# Minibinder design against a Bacillaceae DUF3006 protein

The target is a DUF3006 domain-containing protein from Bacillaceae, and the sequence used here may be just one domain of it.

Target sequence: MNTLGVIDRMEDNQYAVILAETEGKEFVVNRGELPDGAKEGTWLHLILENEKVINMTIDHDKTMAQKTKIKNQLARIKKKSSGSKFKRK

The binder is an 81-residue helical minibinder.

Starting binder sequence: MLSEEEREKRFEKGSKLGVIKKIGYRSYSEVPPELKEMIRKMFDEYYSEFVKEGIPLTDYAIEKILETIGEQVLEYLKAKQ

Predicted structure:
Amino acid sequence: MNTLGVIDRMEDNQYAVILAETEGKEFVVNRGELPDGAKEGTWLHLILENEKVINMTIDHDKTMAQKTKIKNQLARIKKKSSGSKFKRK
Amino acid sequence: MLSEEEREKRFEKGSKLGVIKKIGYRSYSEVPPELKEMIRKMFDEYYSEFVKEGIPLTDYAIEKILETIGEQVLEYLKAKQ
């Protein structure tokens, strides 16, 4: 079964916690199992078998698109909030 | 969506590293209560908007939220000088 996931966090420099789109499930993998270059916020194509991650590859396009989406959302919220609460400019 | 406990844990971690150092305090305990409340309210707003848009609140996303808050608080403090 193919699904998307994102690396949520690293723990103890040994483990990555991955959030999969399947009902908010978390998967824990060893850092050494990650594709080269994967880090917090990296999106992965996951192949799941019996609720286990058996393959991971980086989705570079999704990773960059999500970083851009985050940047744009921050700018949008900053503009809205500054107008109502901290308007001095 | 993070549990309330995990959200607080990440807020405190990010505030110590990203916001507090940027605005010139050595520790969270040194931050005036008014600034702590302002930072908290800003974080809750950003967090809520990310949830509404379906953006996963990974450590990466929370770090970016708190970096943005730090910039806004610094601007606020400079405007009060």

The site on the target takes in strand residues V6 to E11, a nearby patch at E40, G41 and W43, and a mostly helical, lysine-rich stretch from Q66 to K87. All structures here are predicted, and every verdict on binding is computed from them rather than measured. Each variant is made from the best design so far, called the parent, and compared with it. Swaps always refer to the binder.

## Helix 2 and the loop after it

When introduced into the starting binder, F50S is predicted to impair binding severely. The F50 ring in helix 2 lies against target I70, Q73, L74 and I77, whereas serine offers only a hydrogen bond to that Q73. A small polar group probably cannot make up for uncovering so much hydrophobic surface. The swap is dropped.

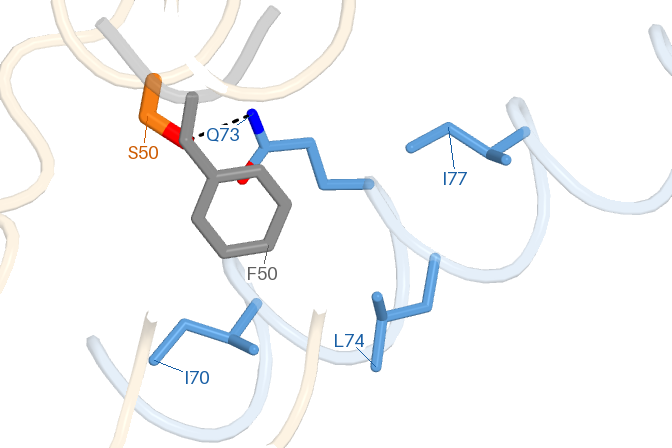
F50S with target I70, Q73, L74 and I77, showing the old side chain in gray, the new one in orange and target residues in blue. These views use one predicted model apiece and draw its polar contacts as dashes; the description keeps to bonds found in a majority of the models.

With L57I, the modelled complex seems about as tightly bound. Leucine and isoleucine at this loop position both merely graze target D8, so the change in branching probably has little to act on. The parent stays.

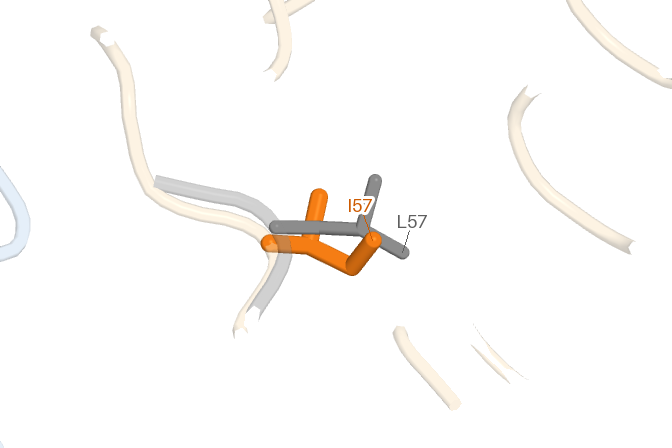
L57I, with no target residue near enough to be drawn.

Following I55Y, the complex shows essentially unchanged predicted binding. The loop's I55 rests against target K69, I70 and Q73, but tyrosine finds no lasting partner. Binder P56 also loses target V6, and binder Y76 loses target F86. The contacts do not explain why these losses cost so little, and the swap is not kept.

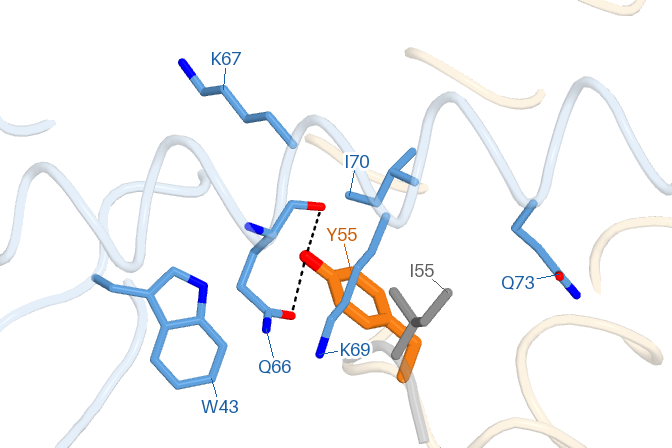
I55Y with target W43, Q66, K67, K69, I70 and Q73.

There is reason to expect that M38F, Y46Q and F50W together make binding much weaker. All sit in helix 2. Position 38 loses target F86, glutamine at 46 keeps target I77 but gives up L74, and tryptophan at 50 keeps target I70, Q73 and L74 but gives up I77. The binder shifts on the target, and its E45 and E49 also leave target I77. Poorer coverage of the target's helix is a plausible cause, though no single swap can be blamed. All are discarded.

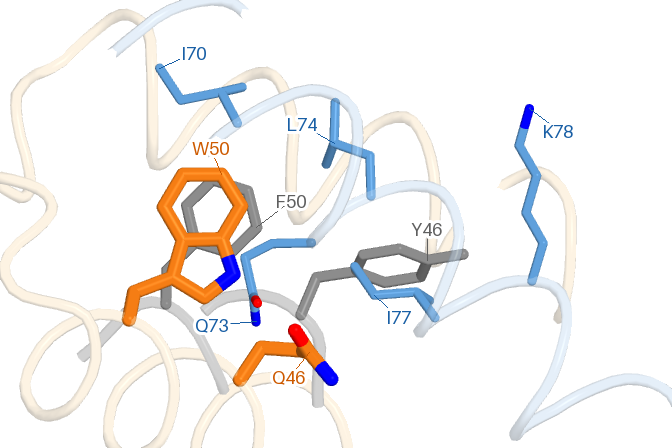
F50W and Y46Q with target I70, Q73, L74, I77 and K78.

Introducing E53N, K64E and A79R has no clear effect on predicted binding. At the end of helix 2, E53 only skims target K69, Q73 and R76, while N53 makes a backbone hydrogen bond to that K69. In helix 3, position 64 touches target I70 with either charge, presumably through the carbon stem that lysine and glutamate share. Position 79 stays clear of the target. The parent is unchanged.

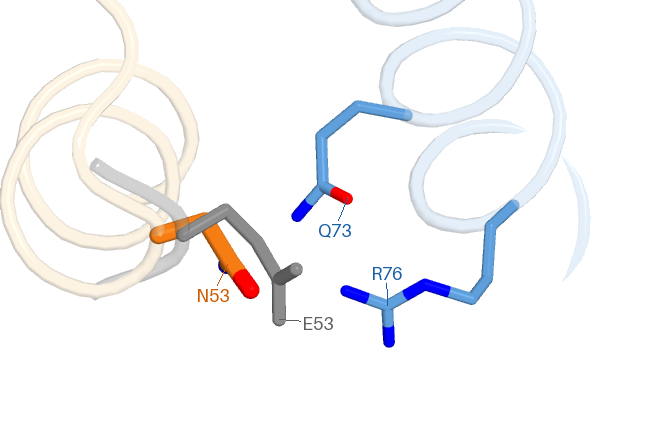
E53N with target Q73 and R76.

## The start of helix 3 and the target's strands

With Y60F, the complex seems just as tightly bound in the model. Both rings sit against target E40, G41, K67 and I70, which suggests that the tyrosine hydroxyl adds little. Binder E49 gains a backbone hydrogen bond to target Q73, and binder E53 comes into contact with the same residue, without evident benefit. Tyrosine stays.

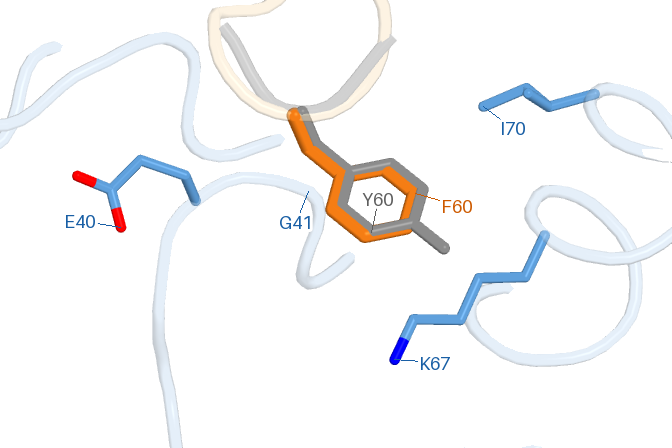
Y60F with target E40, G41, K67 and I70.

Following K21I, T58S and T68Y, predicted binding is badly impaired. In the parent, K21 in helix 1 has no stable target partner, T58 in the loop rests on target V6 and D8, and T68 in helix 3 brushes target L74 and K78. The variant cannot be placed reliably on the target, so there are no new contacts to interpret and no way to single out a swap. None is kept.

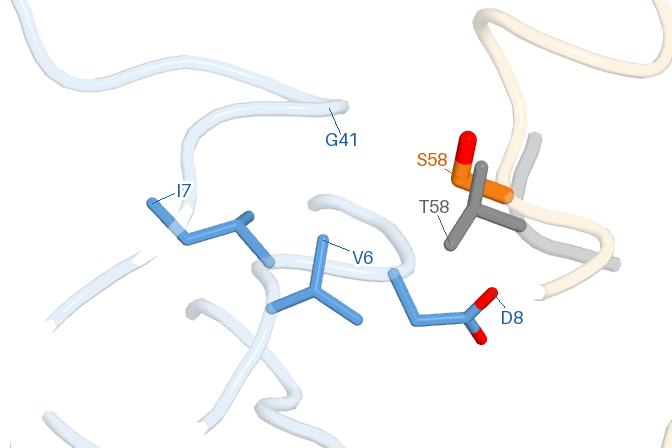
T58S with target V6, I7, D8 and G41.

D59I is expected to make binding neither stronger nor weaker. At the start of helix 3, D59 forms a backbone-to-backbone hydrogen bond with target D8 and touches target R9 and E40, placing its negative charge near that glutamate. Isoleucine removes the like-charge pairing and keeps those contacts, while binder Y60 loses target E40 and binder Y76 loses target F86. Either the repulsion is minor or the losses offset its removal. The swap is not adopted.

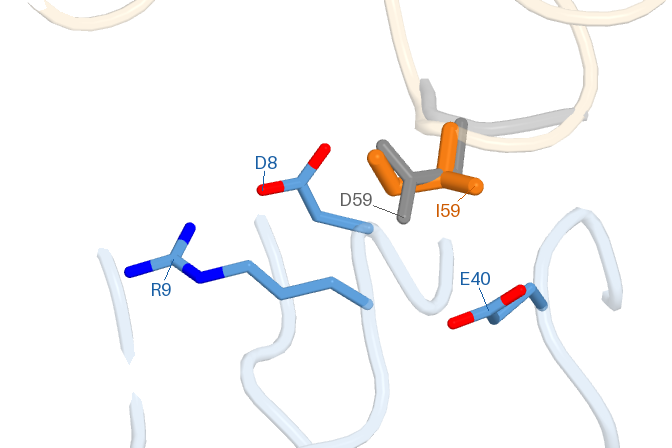
D59I with target D8, R9 and E40.

When introduced together, K13R, E45F and T58S are predicted to impair binding. Position 13 in helix 1 stays away from the target. In helix 2, E45 touches target I77 and hydrogen-bonds to target S81; phenylalanine touches both but cannot form that bond. Serine at 58 lacks threonine's methyl group and keeps only target D8, and target V6 loses contact with both this position and binder P56. Either the lost bond or the uncovered valine could be responsible. The parent stays.

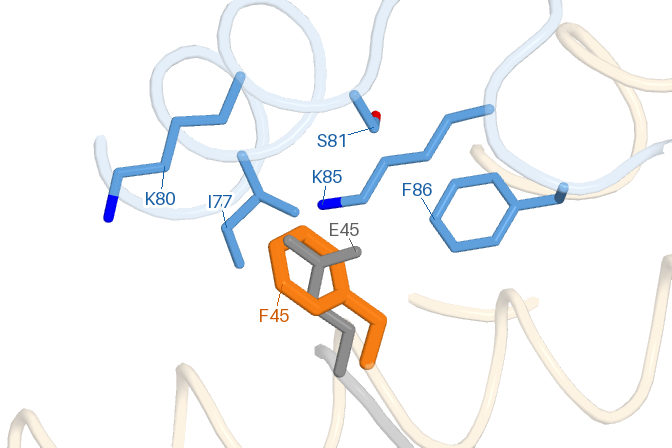
E45F with target I77, K80, S81, K85 and F86.

With D59E, the modelled complex seems more tightly bound. Glutamate keeps the backbone bond to target D8 and the contact with target R9. It no longer presses against target E40, although the charges remain close. Its extra length may give the carboxylate a more comfortable position, but the contacts explain the gain only weakly. Binder E49 gains its backbone bond to target Q73, which also appears with Y60F and brings no benefit there. This variant becomes the parent.

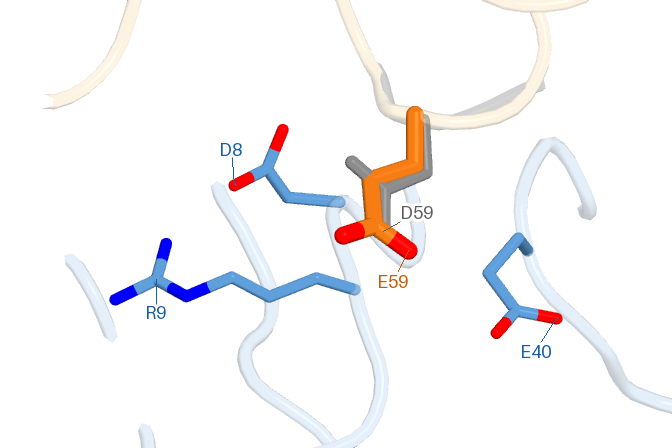
D59E with target D8, R9 and E40.

Following P56N, Y60E and T68K, the complex shows greatly impaired predicted binding. Asparagine at loop position 56 retains proline's contact with target W43 and adds a backbone bond to target Q66, and K68 reaches target L74. However, E60 only grazes target E40 and G41, abandoning the ring's contacts with target K67 and I70. Binder Y46 and E49 also lose target L74 and I77, respectively. Putting an acid in place of a ring beside target E40 is a likely liability, though it is not tested alone. The swaps are dropped.

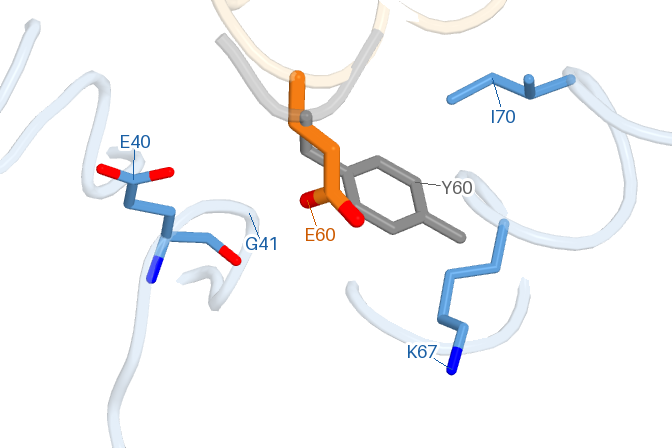
Y60E with target E40, G41, K67 and I70.

## The loop against the target's helix

There is reason to expect that R10A, E53S and I55F make binding much weaker. Alanine removes the salt bridge between R10 in helix 1 and target D8, along with the like-charge pairing with target R9. S53 hydrogen-bonds to target Q73, which E53 touches in the parent. F55 keeps target K69 and I70 but trades Q73 for Q66. The lost salt bridge may matter, but its share cannot be separated from the others. The parent stays.

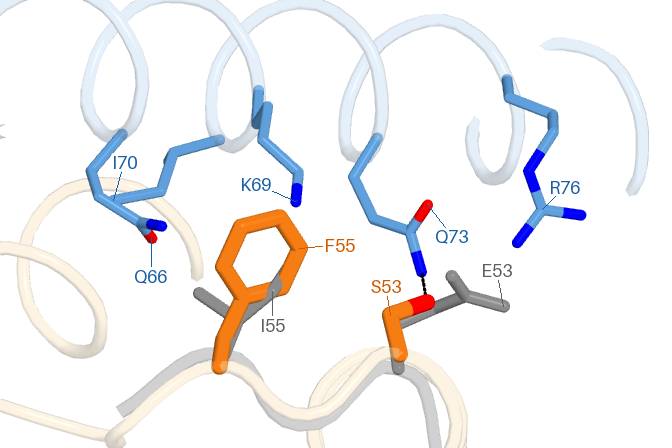
I55F and E53S with target Q66, K69, I70, Q73 and R76.

Introduced alone, I55W is predicted to impair binding. Tryptophan meets the same target residues as isoleucine, K69, I70 and Q73, while binder E49 loses its backbone bond to target Q73. The large indole may fit awkwardly here. Since tyrosine is tolerated in the earlier parent, aromatic rings are not uniformly harmful at 55, but none shows an advantage. Isoleucine stays.

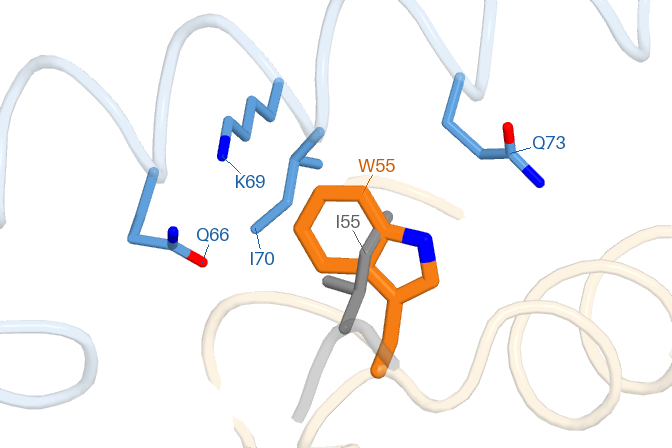
I55W with target Q66, K69, I70 and Q73.

## Helices 2 and 3 and the target's C-terminal stretch

With L17P, E45Y and S48E, the complex seems more tightly bound in the model. Positions 17 in helix 1 and 48 in helix 2 have no lasting target contact before or after. Y45 keeps target I77, adds target F86, and hydrogen-bonds to target K85 in place of S81. Nearby, binder K41 gains target F86, binder T68 settles against target L74, and binder Q72 bonds to the backbone of target S81.

Tyrosine offers both a ring for the hydrophobic surface and a hydroxyl for a polar partner, which could explain why this variant fares differently from the one containing E45F. Neither swap is tested alone, however, and P17 or E48 could act indirectly. All three swaps enter the new parent.

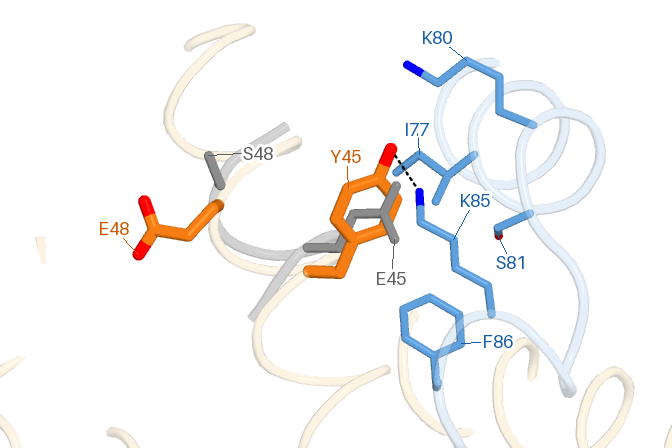
E45Y and S48E with target I77, K80, S81, K85 and F86.

Following Y45E, T68V and Q72E, predicted binding is greatly impaired. The restored E45 only skims target I77 and loses target K85 and F86. In helix 3, V68 keeps target L74 but not K78, while E72 keeps target K78 but loses the hydrogen bonds to target S81. Binder E75 also loses its salt bridge to target K78. The result fits a role for Y45, but the helix 3 losses could matter as much. The variant is discarded.

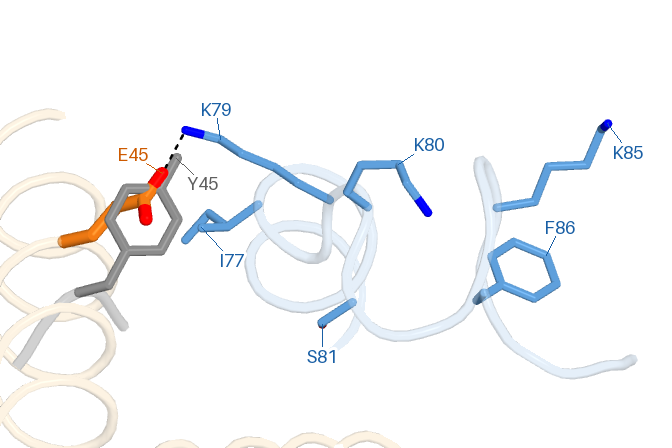
Y45E with target I77, K79, K80, S81, K85 and F86.

E37W, M42V and E53N, all in helix 2, are expected to make binding much weaker. W37 brushes target R88, where E37 has no partner, and V42 still touches target F86 as methionine does. N53 trades contact with target Q73 for a backbone bond to target K69. Target F86 now meets binder Q72, V73 and Y76 and loses binder K41 and Y45, and Y45 loses its bond to target K85. Since E53N appears in an earlier neutral variant, rearrangement around target F86 is the likelier cause, though this remains an inference. The parent stays.

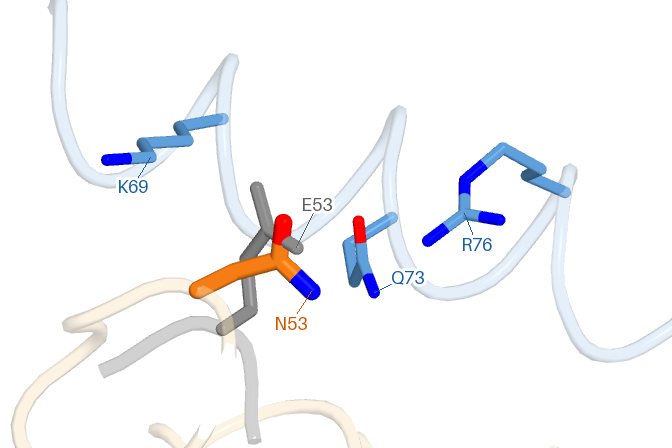
E53N with target K69, Q73 and R76.

## The whole complex

The best design carries L17P, E45Y, S48E and D59E. It is predicted to bind far better than the starting binder, and its interface is modelled with confidence.

Final binder sequence: MLSEEEREKRFEKGSKPGVIKKIGYRSYSEVPPELKEMIRKMFDYYYEEFVKEGIPLTEYAIEKILETIGEQVLEYLKAKQ

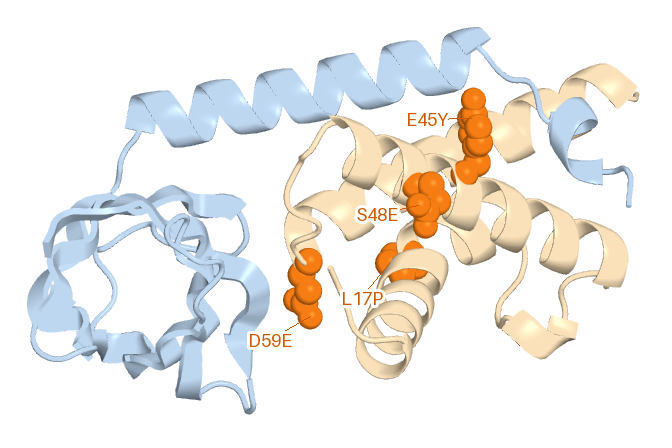
The final complex, with the target in pale blue, the binder in pale orange and side chains that differ from the start as orange spheres.

## What the target wants

The predictions favor broad hydrophobic coverage of target I70, L74 and I77, supplied by binder Y46, F50 and I55. The clearest evidence is at 50, where serine in place of phenylalanine is very costly. Position 60 accepts tyrosine or phenylalanine. Around target F86, the favored arrangement uses binder M38, K41, M42 and Y45, with the tyrosine also bonding to target K85, though support for it comes from combined swaps.

At the target's strands, the predictions favor glutamate at 59 over aspartate, while isoleucine brings no gain. The best design also retains T58 against target V6, R10 paired with target D8, Q72 bonded to target S81, and acidic E49, E71 and E75 paired with target K80 and K78. These are not tested individually.

The predictions argue against serine at 50 and tryptophan at 55. Less directly, they argue against an acid at 60, serine at 58, removing R10, and changes that pull Y45 away from target K85 and F86. Positions 57, 64 and 79 appear tolerant of the swaps tried.